Q: Which surface does this minibinder cover on its target, a DUF7344 domain-containing protein from Halorussus?

The target sequence is: MTDSRLDPILGALAHPRRIAVMRCLTSEYLPIPVPSFATYLALSLFADAEADDFEEFRSEVHDSLYHVHLPILAEAGIVDYDPDLADGVIDEGPEFETAVALLEASE

The starting binder is: DKEELIRIMLEYFGEDIELIISAVDEEVAEEFEEMLEEAAEEIEEEESGVEEEEVERYIAERFLEVMREFRERHGLRRYIRRRRRRRRRRRRRR

This is the structural model for those sequences.
């Protein structure tokens, strides 16, 4: 049956943007600063986005990472992210490898 | 212009570049800086064929390729994670 420890991780991964975050994090080195990661993620998403201004799109991606997606991933233990640090970095959390393995199994 | 290319590079990647440079040996950091400089020269030659509205994206994509090539060449994902505990004492001097 389902492992109850996995429920929070699966919930955190049940969003297309957070799946894109995880794929981008596995393609980049860690730790990575949030502003720079926003650039990497925005580049990966821009071709499919309905945006015509890259800087504006990147700013939107950065805001959603900061306010929504990184906090959700951090609460599930997937990333190590402290919003109280100025320009904090994203690093692996204790559940990072588990989350990556779940995504690879579902592909 | 190369000076402007470097400004955009630093705006989008500067924090990441600083983290990489602080995480590796000085010789490897010099290689990275040379790769970035070479890319800036190549991009400056290539951007004349790029629409002005697309220039920032083009520059970002080209520098992302450099960042990825450098990490691949040096295996930096594992190196940076392991190095972080040992390198802190030098970073302040540069």
């Amino acid at each position: 049956m389902t492992d109850s420890r996995l429920d929070p991780i699966l919930g955190a991964l049940a969003h297309p943007r957070r799946i894109a975050v995880m794929r981008c994090l596995t393609s980049e080195y860690l730790p990575i600063p949030v502003p720079s990661f926003a650039t990497y993620l925005a580049l990966s998403l821009f071709a499919d986005a309905e945006a015509d201004d890259f800087e504006e799109f990147r700013s939107e991606v950065h805001d959603s990472l900061y306010h929504v997606h990184l906090p959700i991933l951090a609460e599930a233990g997937i990333v190590d992210y402290d919003p109280d640090l100025a320009d904090g970095v994203i690093d692996e959390g204790p559940e990072f490898e588990t989350a990556v393995a779940l995504l690879e199994a579902s592909e | 212009d190369k000076e402007e290319l470097i400004r955009i590079m630093l705006e989008y990647f500067g924090e990441d570049i600083e983290l990489i440079i602080s995480a590796v040996d000085e010789e490897v950091a010099e290689e990275f800086e040379e790769m970035l400089e070479e890319a800036a020269e190549e991009i400056e030659e290539e951007e004349s064929g790029v629409e002005e509205e697309e220039v920032e994206r083009y520059i970002a994509e080209r520098f992302l390729e450099v960042m990825r090539e450098f990490r691949e060449r040096h295996g930096l994902r594992r190196y940076i994670r392991r190095r972080r505990r040992r390198r802190r004492r030098r970073r302040r001097r540069r």

A: Binder helices 1 and 3 cover the target's loop from Glu28 to Pro33 and a helical face bearing Ser36, Thr39, Tyr40, Leu43 and Phe46, reaching on to Phe54, Glu55 and Arg58. All structures and binding outcomes here are predictions, with no measurements behind them.

Q: Do the substitutions Asp16Lys, Leu76Val and Arg81Ile make this a weaker binder?

A: Yes, it is predicted to be weaker. Binder Asp16 hydrogen-bonds to target Tyr29, Ser36 and Tyr40, while binder Leu76 and Arg81 only graze the surface. Losing the aspartate is a plausible cause, but the substitutions come together and the variant cannot be placed reliably.

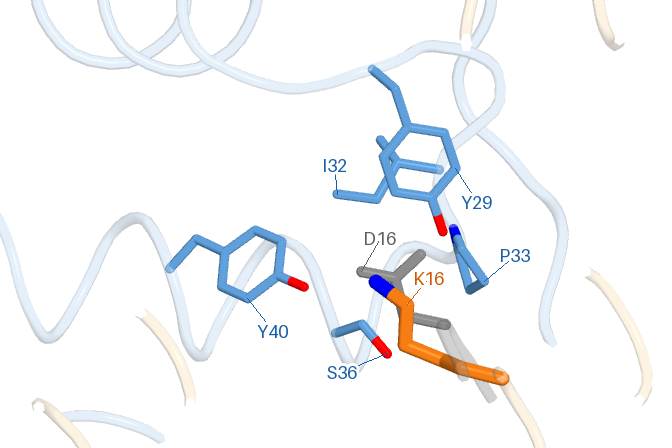
Asp16Lys, with the variant laid onto the earlier pose, shows the old side chain in gray, the new in orange, and target residues including Tyr29, Ser36 and Tyr40 in blue. Throughout, dashed lines are the polar contacts of just the one model drawn; the text follows the consensus of the predictions, so the two can differ.

Q: Would Arg71Met hurt the binder's grip?

A: Yes, it is expected to weaken binding. Binder Arg71 forms a salt bridge with target Glu28 and rests against Tyr29. The variant's placement is uncertain, but uncharged methionine cannot make that bridge, which may explain the loss.

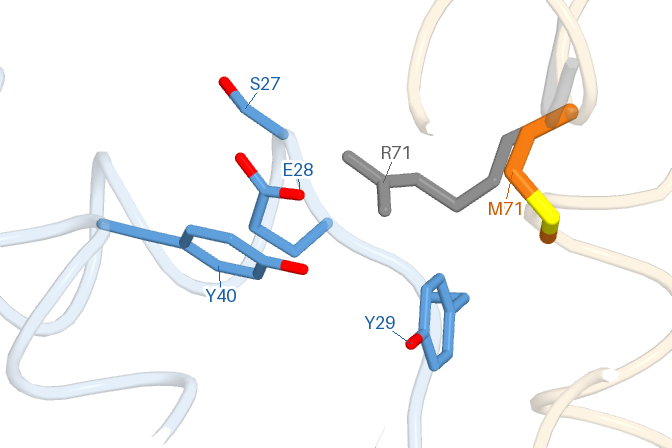
Arg71Met is shown with target Glu28, Tyr29 and Tyr40.

Q: Tyr12Lys, Asp16Leu and Arg57Ile: keep or toss?

A: Toss; predicted binding worsens. Binder Tyr12 hydrogen-bonds to target Thr39 and Glu55, and binder Arg57 lies against target Phe46 and Phe54. Leucine also lacks the carboxylate behind binder Asp16's side-chain hydrogen bonds. No dependable arrangement emerges, and any of the three could be responsible.

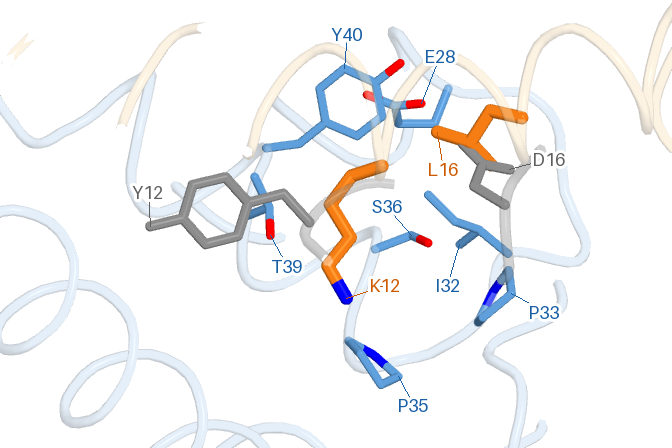
Asp16Leu and Tyr12Lys are shown with target Pro33, Ser36, Thr39 and Tyr40.

Q: In which direction does Leu64His push binding?

A: Upward, in the prediction. Like leucine, binder His64 sits against target Tyr40 and Leu43, but it adds a hydrogen bond to Glu28. A ring with polar nitrogens seems to suit this border between hydrophobic and acidic surface. This variant becomes the parent sequence, on which the next step builds.

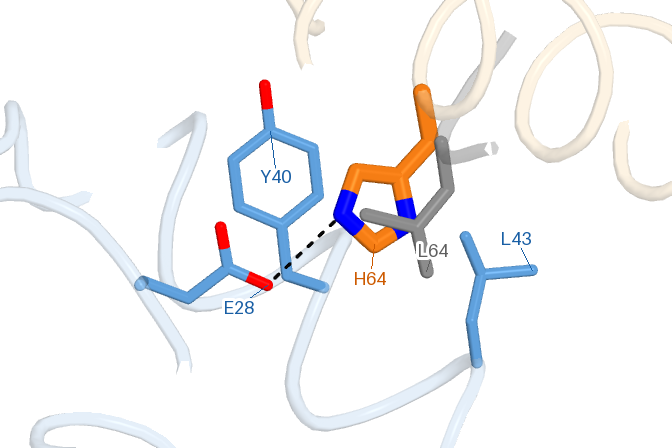
Leu64His is shown with target Glu28, Tyr40 and Leu43.

Q: Does Tyr12Lys alone weaken the binder?

A: Yes, computed binding is weaker. In the parent sequence, Tyr12 leans on target Thr39 and Arg58 and has a backbone hydrogen bond with Ser36. The variant has no trustworthy placement, but lysine probably suffers from giving up the broad ring and bringing positive charge near target Arg58.

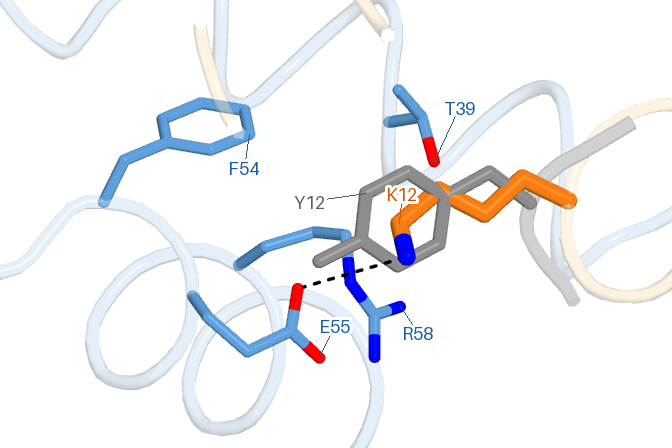
Tyr12Lys is shown with target Thr39, Phe54, Glu55 and Arg58.

Q: Would Glu11Asp, Asp16Lys and Glu56Gln loosen the grip?

A: Yes, the predicted loss is large. Binder Glu11 and Glu56 sit near the like-charged target Glu55, so neutralizing one might seem helpful. However, this step also replaces binder Asp16, which hydrogen-bonds to target Tyr29 and Tyr40. That is a suspect, though the changes are not separated and the binding geometry is unresolved.

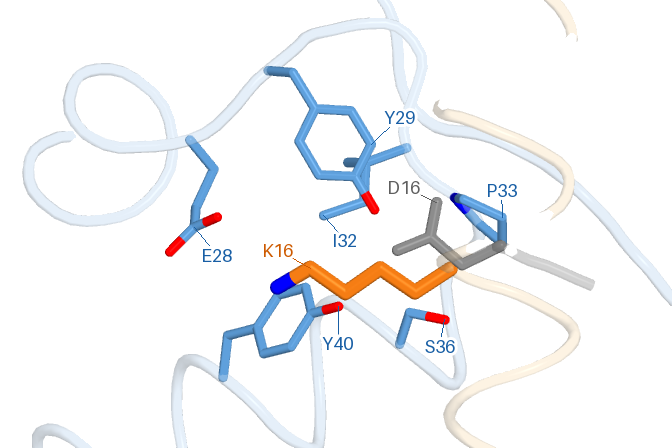
Asp16Lys, with the variant laid onto the earlier pose, is shown with target Tyr29, Pro33, Ser36 and Tyr40.

Q: Met67Phe, Arg68His and Arg78Glu: keep or toss?

A: Keep; modelled binding improves, and all three enter the parent sequence. Binder position 67 goes from skimming target Tyr40 to resting on Tyr29. Binder position 68 trades a hydrogen bond to target Ser27's backbone for one to Glu28, and also meets Tyr29. Binder position 78 loses its faint contacts. The binder shifts, forming salt bridges from its Arg77 and Arg81 to target Glu92 and Asp91, respectively. Both the new rings and the bridges may help, so no single substitution earns the credit.

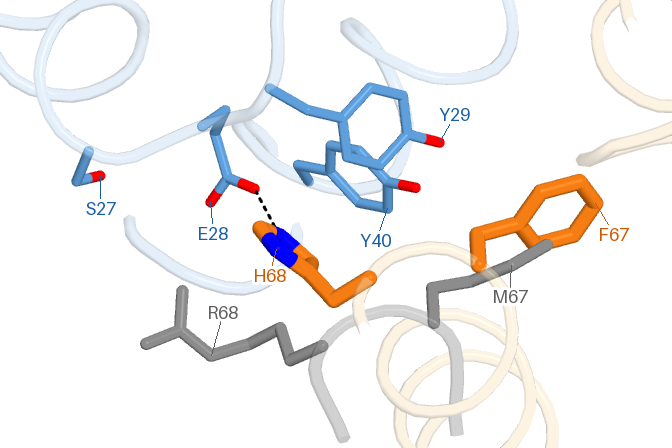
Arg68His and Met67Phe are shown with target Ser27, Glu28, Tyr29 and Tyr40.

Q: Which way does Glu11Arg move binding?

A: Downward, by prediction. It removes a like-charge pairing with target Glu55, but the arginine hardly reaches that residue and makes no salt bridge. Elsewhere, binder Tyr12 regains a backbone hydrogen bond with target Ser36, while binder His68 loses its bond to target Glu28. These mixed changes offer no clear explanation.

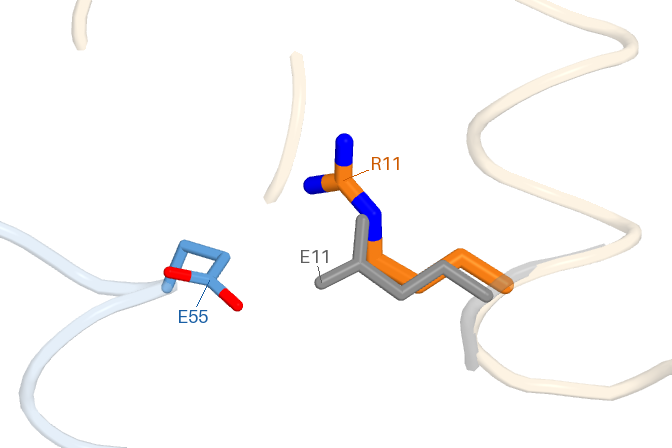
Glu11Arg is shown with target Glu55.

Q: Do Glu11His, Arg57Gln and Arg81Glu make a weaker binder?

A: Yes, a far weaker one in the prediction. Binder His11 only brushes target Glu55, and binder Gln57 keeps target Phe46 and Phe54 but loses Leu43. Binder position 81 gives up target Pro31 and the salt bridge to Asp91. Reversing a charge beside an aspartate is probably costly, though its share is unknown.

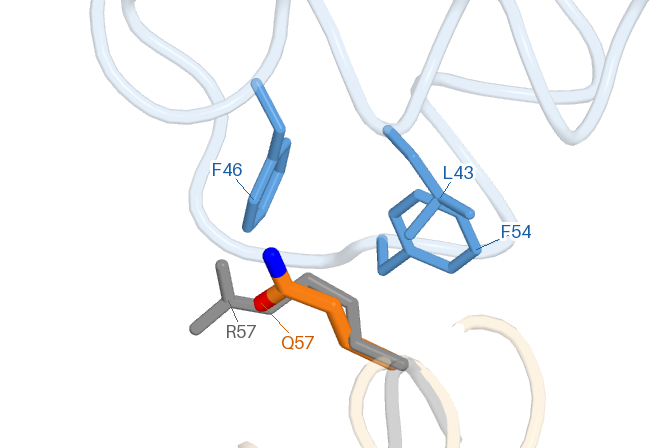
Arg57Gln is shown with target Leu43, Phe46 and Phe54.

Q: Would Arg92Ile hurt the grip?

A: Yes, it is expected to weaken binding greatly. Binder Arg92 lies in a loop near the chain's end with no lasting target contact, and the variant cannot be positioned with confidence. The contacts do not explain this result.

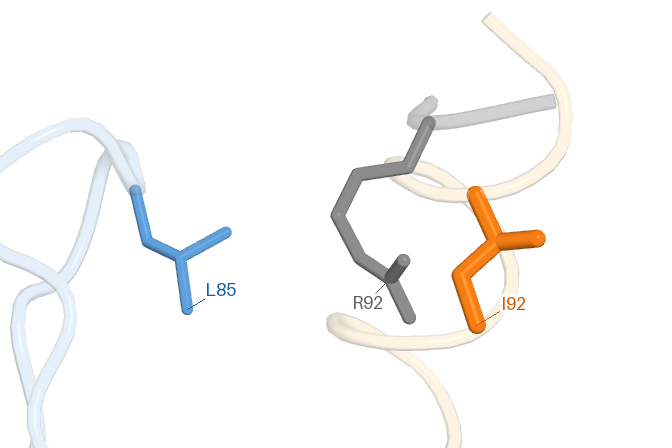
Arg92Ile is shown with target Leu85.

Q: Phe67Tyr: keep or toss?

A: Toss; computed binding worsens sharply. The binder's ring moves from target Tyr29 to Tyr40. Perhaps the added hydroxyl fits poorly where phenylalanine sits, but hydrogen bonds are gained elsewhere, so the size of the loss remains unexplained.

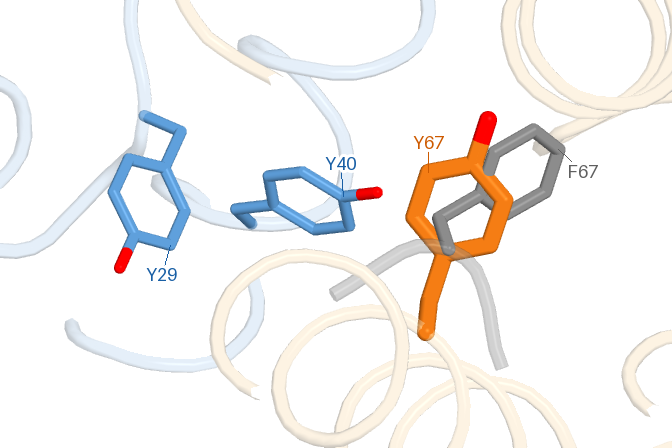
Phe67Tyr is shown with target Tyr29 and Tyr40.

Q: In which direction does Arg71Phe push binding?

A: Steeply downward, as modelled. Binder Arg71 now lies along target Tyr29 and hydrogen-bonds to the backbone of Pro31. Phenylalanine keeps the tyrosine contact but cannot donate that bond, and binder Phe13 loses touch with target Thr39. Covering the tyrosine is apparently not enough.

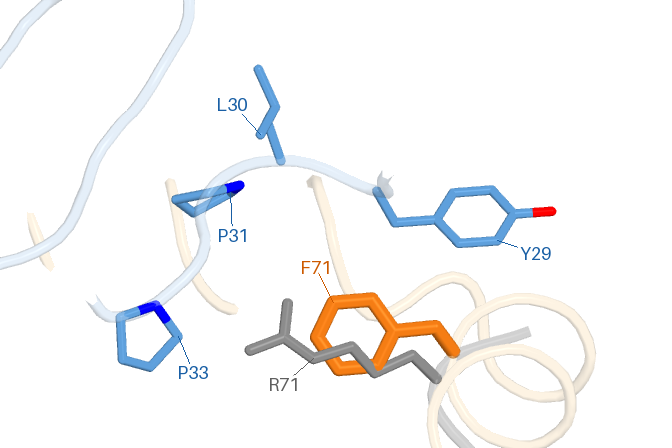
Arg71Phe is shown with target Tyr29, Leu30 and Pro31.

Q: Does Arg84Met weaken the binder?

A: No, it is predicted to strengthen it, and Met84 joins the parent sequence. In binder helix 4, Arg84 has a salt bridge to target Asp80 and hydrogen bonds to the backbones of Asp80 and Val89. Methionine gives those up, stays against target Val89 and adds Pro31. A flexible nonpolar chain seems to suit that hydrophobic patch better. Meanwhile, binder His68 switches its hydrogen bond from target Glu28 to the backbone of Ser27.

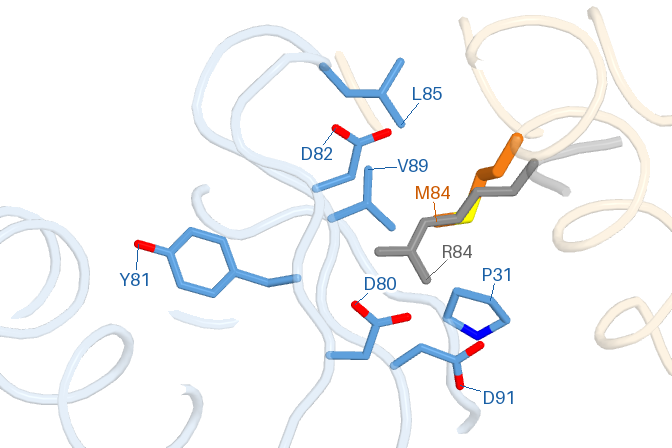
Arg84Met is shown with target Pro31, Asp80 and Val89.

Q: Would Glu53Ser, Arg71Ile and Arg77Lys hurt the grip?

A: Yes, severely, according to the prediction. Binder position 53 stays marginal, and binder Lys77 settles against target Tyr29. Binder position 71 loses its hydrogen bonds to the backbones of target Tyr29 and Pro31, keeping only a glancing contact. That may outweigh the hydrogen bonds gained by binder Tyr12 and Asp16, although this step does not isolate it.

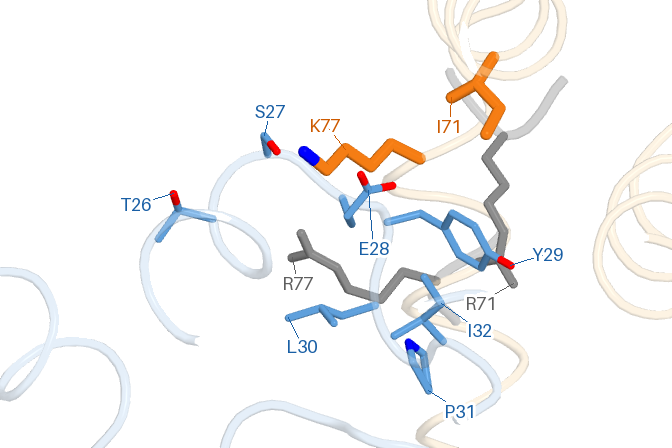
Arg71Ile and Arg77Lys are shown with target Tyr29, Leu30 and Pro31.

Q: Arg71Val by itself: keep or toss?

A: Toss; predicted binding is far worse. Valine has no stable target contact, and the binder shifts, losing the backbone-to-backbone hydrogen bond between its Tyr12 and target Ser36. A short, nonpolar side chain apparently cannot hold the target loop as arginine does.

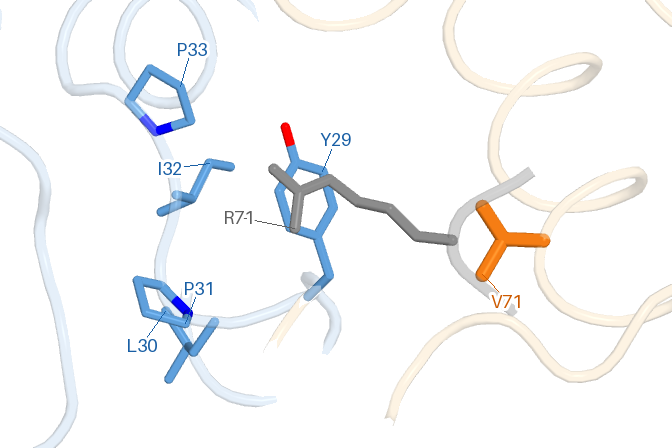
Arg71Val is shown with target Tyr29, Pro31 and Pro33.

Q: Where does Glu61Gln push binding?

A: Nowhere much; computed binding stays about the same, and the parent sequence keeps Glu61. Both side chains rest against target Leu43, suggesting that their similar shape matters more here than charge.

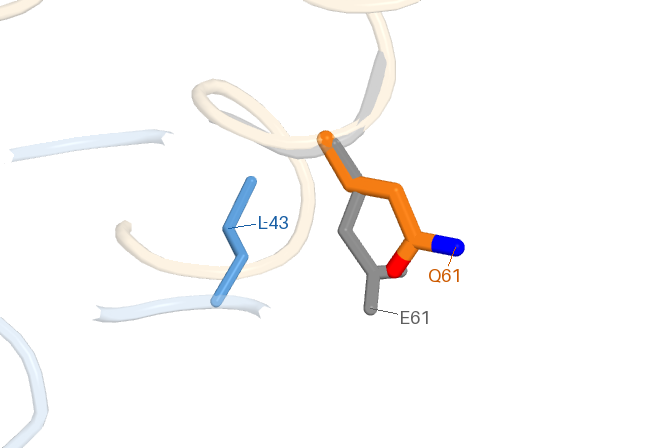
Glu61Gln is shown with target Leu43.

Q: Do Glu53Ser, Arg57Ile and Arg71Ile make a weaker binder?

A: Yes, much weaker as modelled, with no reliable placement. Binder Glu53 only skims target Asp52, but binder Arg57 spans target Leu43, Phe46 and Phe54, and binder Arg71 holds the target loop's backbone. Replacing these long arginines with shorter, branched residues is the likelier cause.

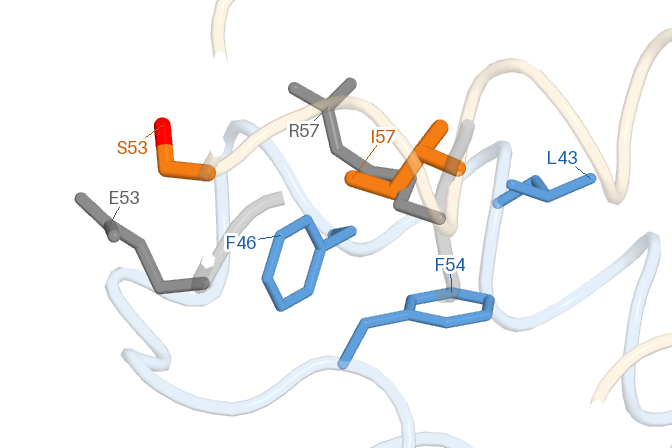
Arg57Ile and Glu53Ser are shown with target Leu43, Phe46 and Phe54.

Q: Would Arg71Tyr loosen the grip?

A: Yes, a large loss is expected. The new ring still meets target Tyr29, but its hydroxyl does not replace arginine's hydrogen bonds to the backbones of target Tyr29 and Pro31. Binder Tyr12 also loses its backbone-to-backbone bond with target Ser36. Arginine's flexible reach and multiple donors seem hard to imitate.

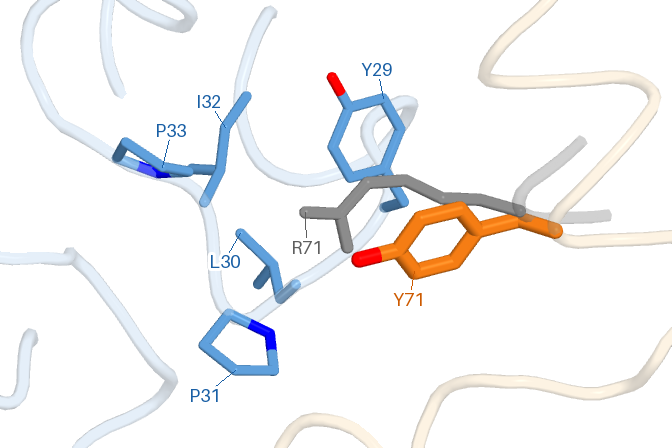
Arg71Tyr is shown with target Tyr29, Pro31 and Ile32.

Q: Tyr12Lys, Ser22Ala and Arg77Lys: keep or toss?

A: Toss; predicted binding worsens. Binder position 12 loses target Ser36, Phe54 and Arg58, and the binder shifts. Binder position 22 has no lasting contact either way, and position 77 loses only faint ones. Tyr12Lys is the likely cause, since it is also unfavorable alone.

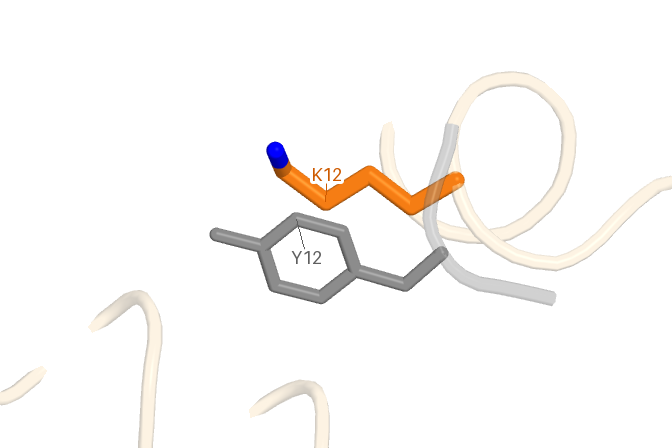
Tyr12Lys is shown with the old binder laid onto the new pose and no target residue close enough to draw.

Q: Which design comes out best, and what does this target want from a binder?

A: The best carries Leu64His, Met67Phe, Arg68His, Arg78Glu and Arg84Met. It is predicted to bind far better than the start, with a confidently modelled interface.

Its sequence is: DKEELIRIMLEYFGEDIELIISAVDEEVAEEFEEMLEEAAEEIEEEESGVEEEEVERYIAERFHEVFHEFRERHGLREYIRRRMRRRRRRRRRR

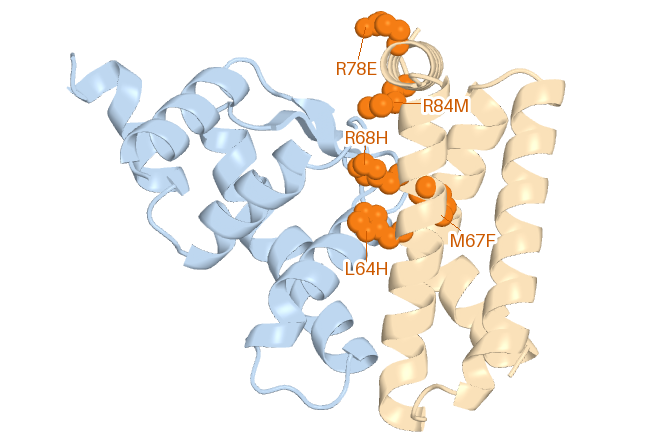
The whole final complex shows the target in pale blue, the binder in pale orange, and side chains that differ from the start as orange spheres.

The predictions favor a binder that holds the target's Glu28 to Pro33 loop through both hydrogen bonds and close packing. On binder helix 3, that means arginine at 71 to reach the loop's backbone, and histidine at 64 to join target Glu28 and Tyr40. Binder Phe67, His68 and Glu78 are favored as a group, though of these only His68 has a steady contact in the final complex.

Along the target's helices, the predictions favor keeping the binder's aromatic Tyr12. Its small, polar Asp16 beside target Ser36 and its long Arg57 across target Leu43, Phe46 and Phe54 also look useful, though that evidence comes from combined substitutions. On binder helix 4, nonpolar methionine at 84 suits target Pro31 and Val89, while positive binder Arg81 pairs with target Asp91. Binder position 61 accepts glutamate or glutamine.

The binder changes the predictions disfavor are nonpolar or aromatic replacements at 71, lysine at 12 and tyrosine at 67, along with arginine at 11 and isoleucine at 92, whose costs the contacts leave unexplained.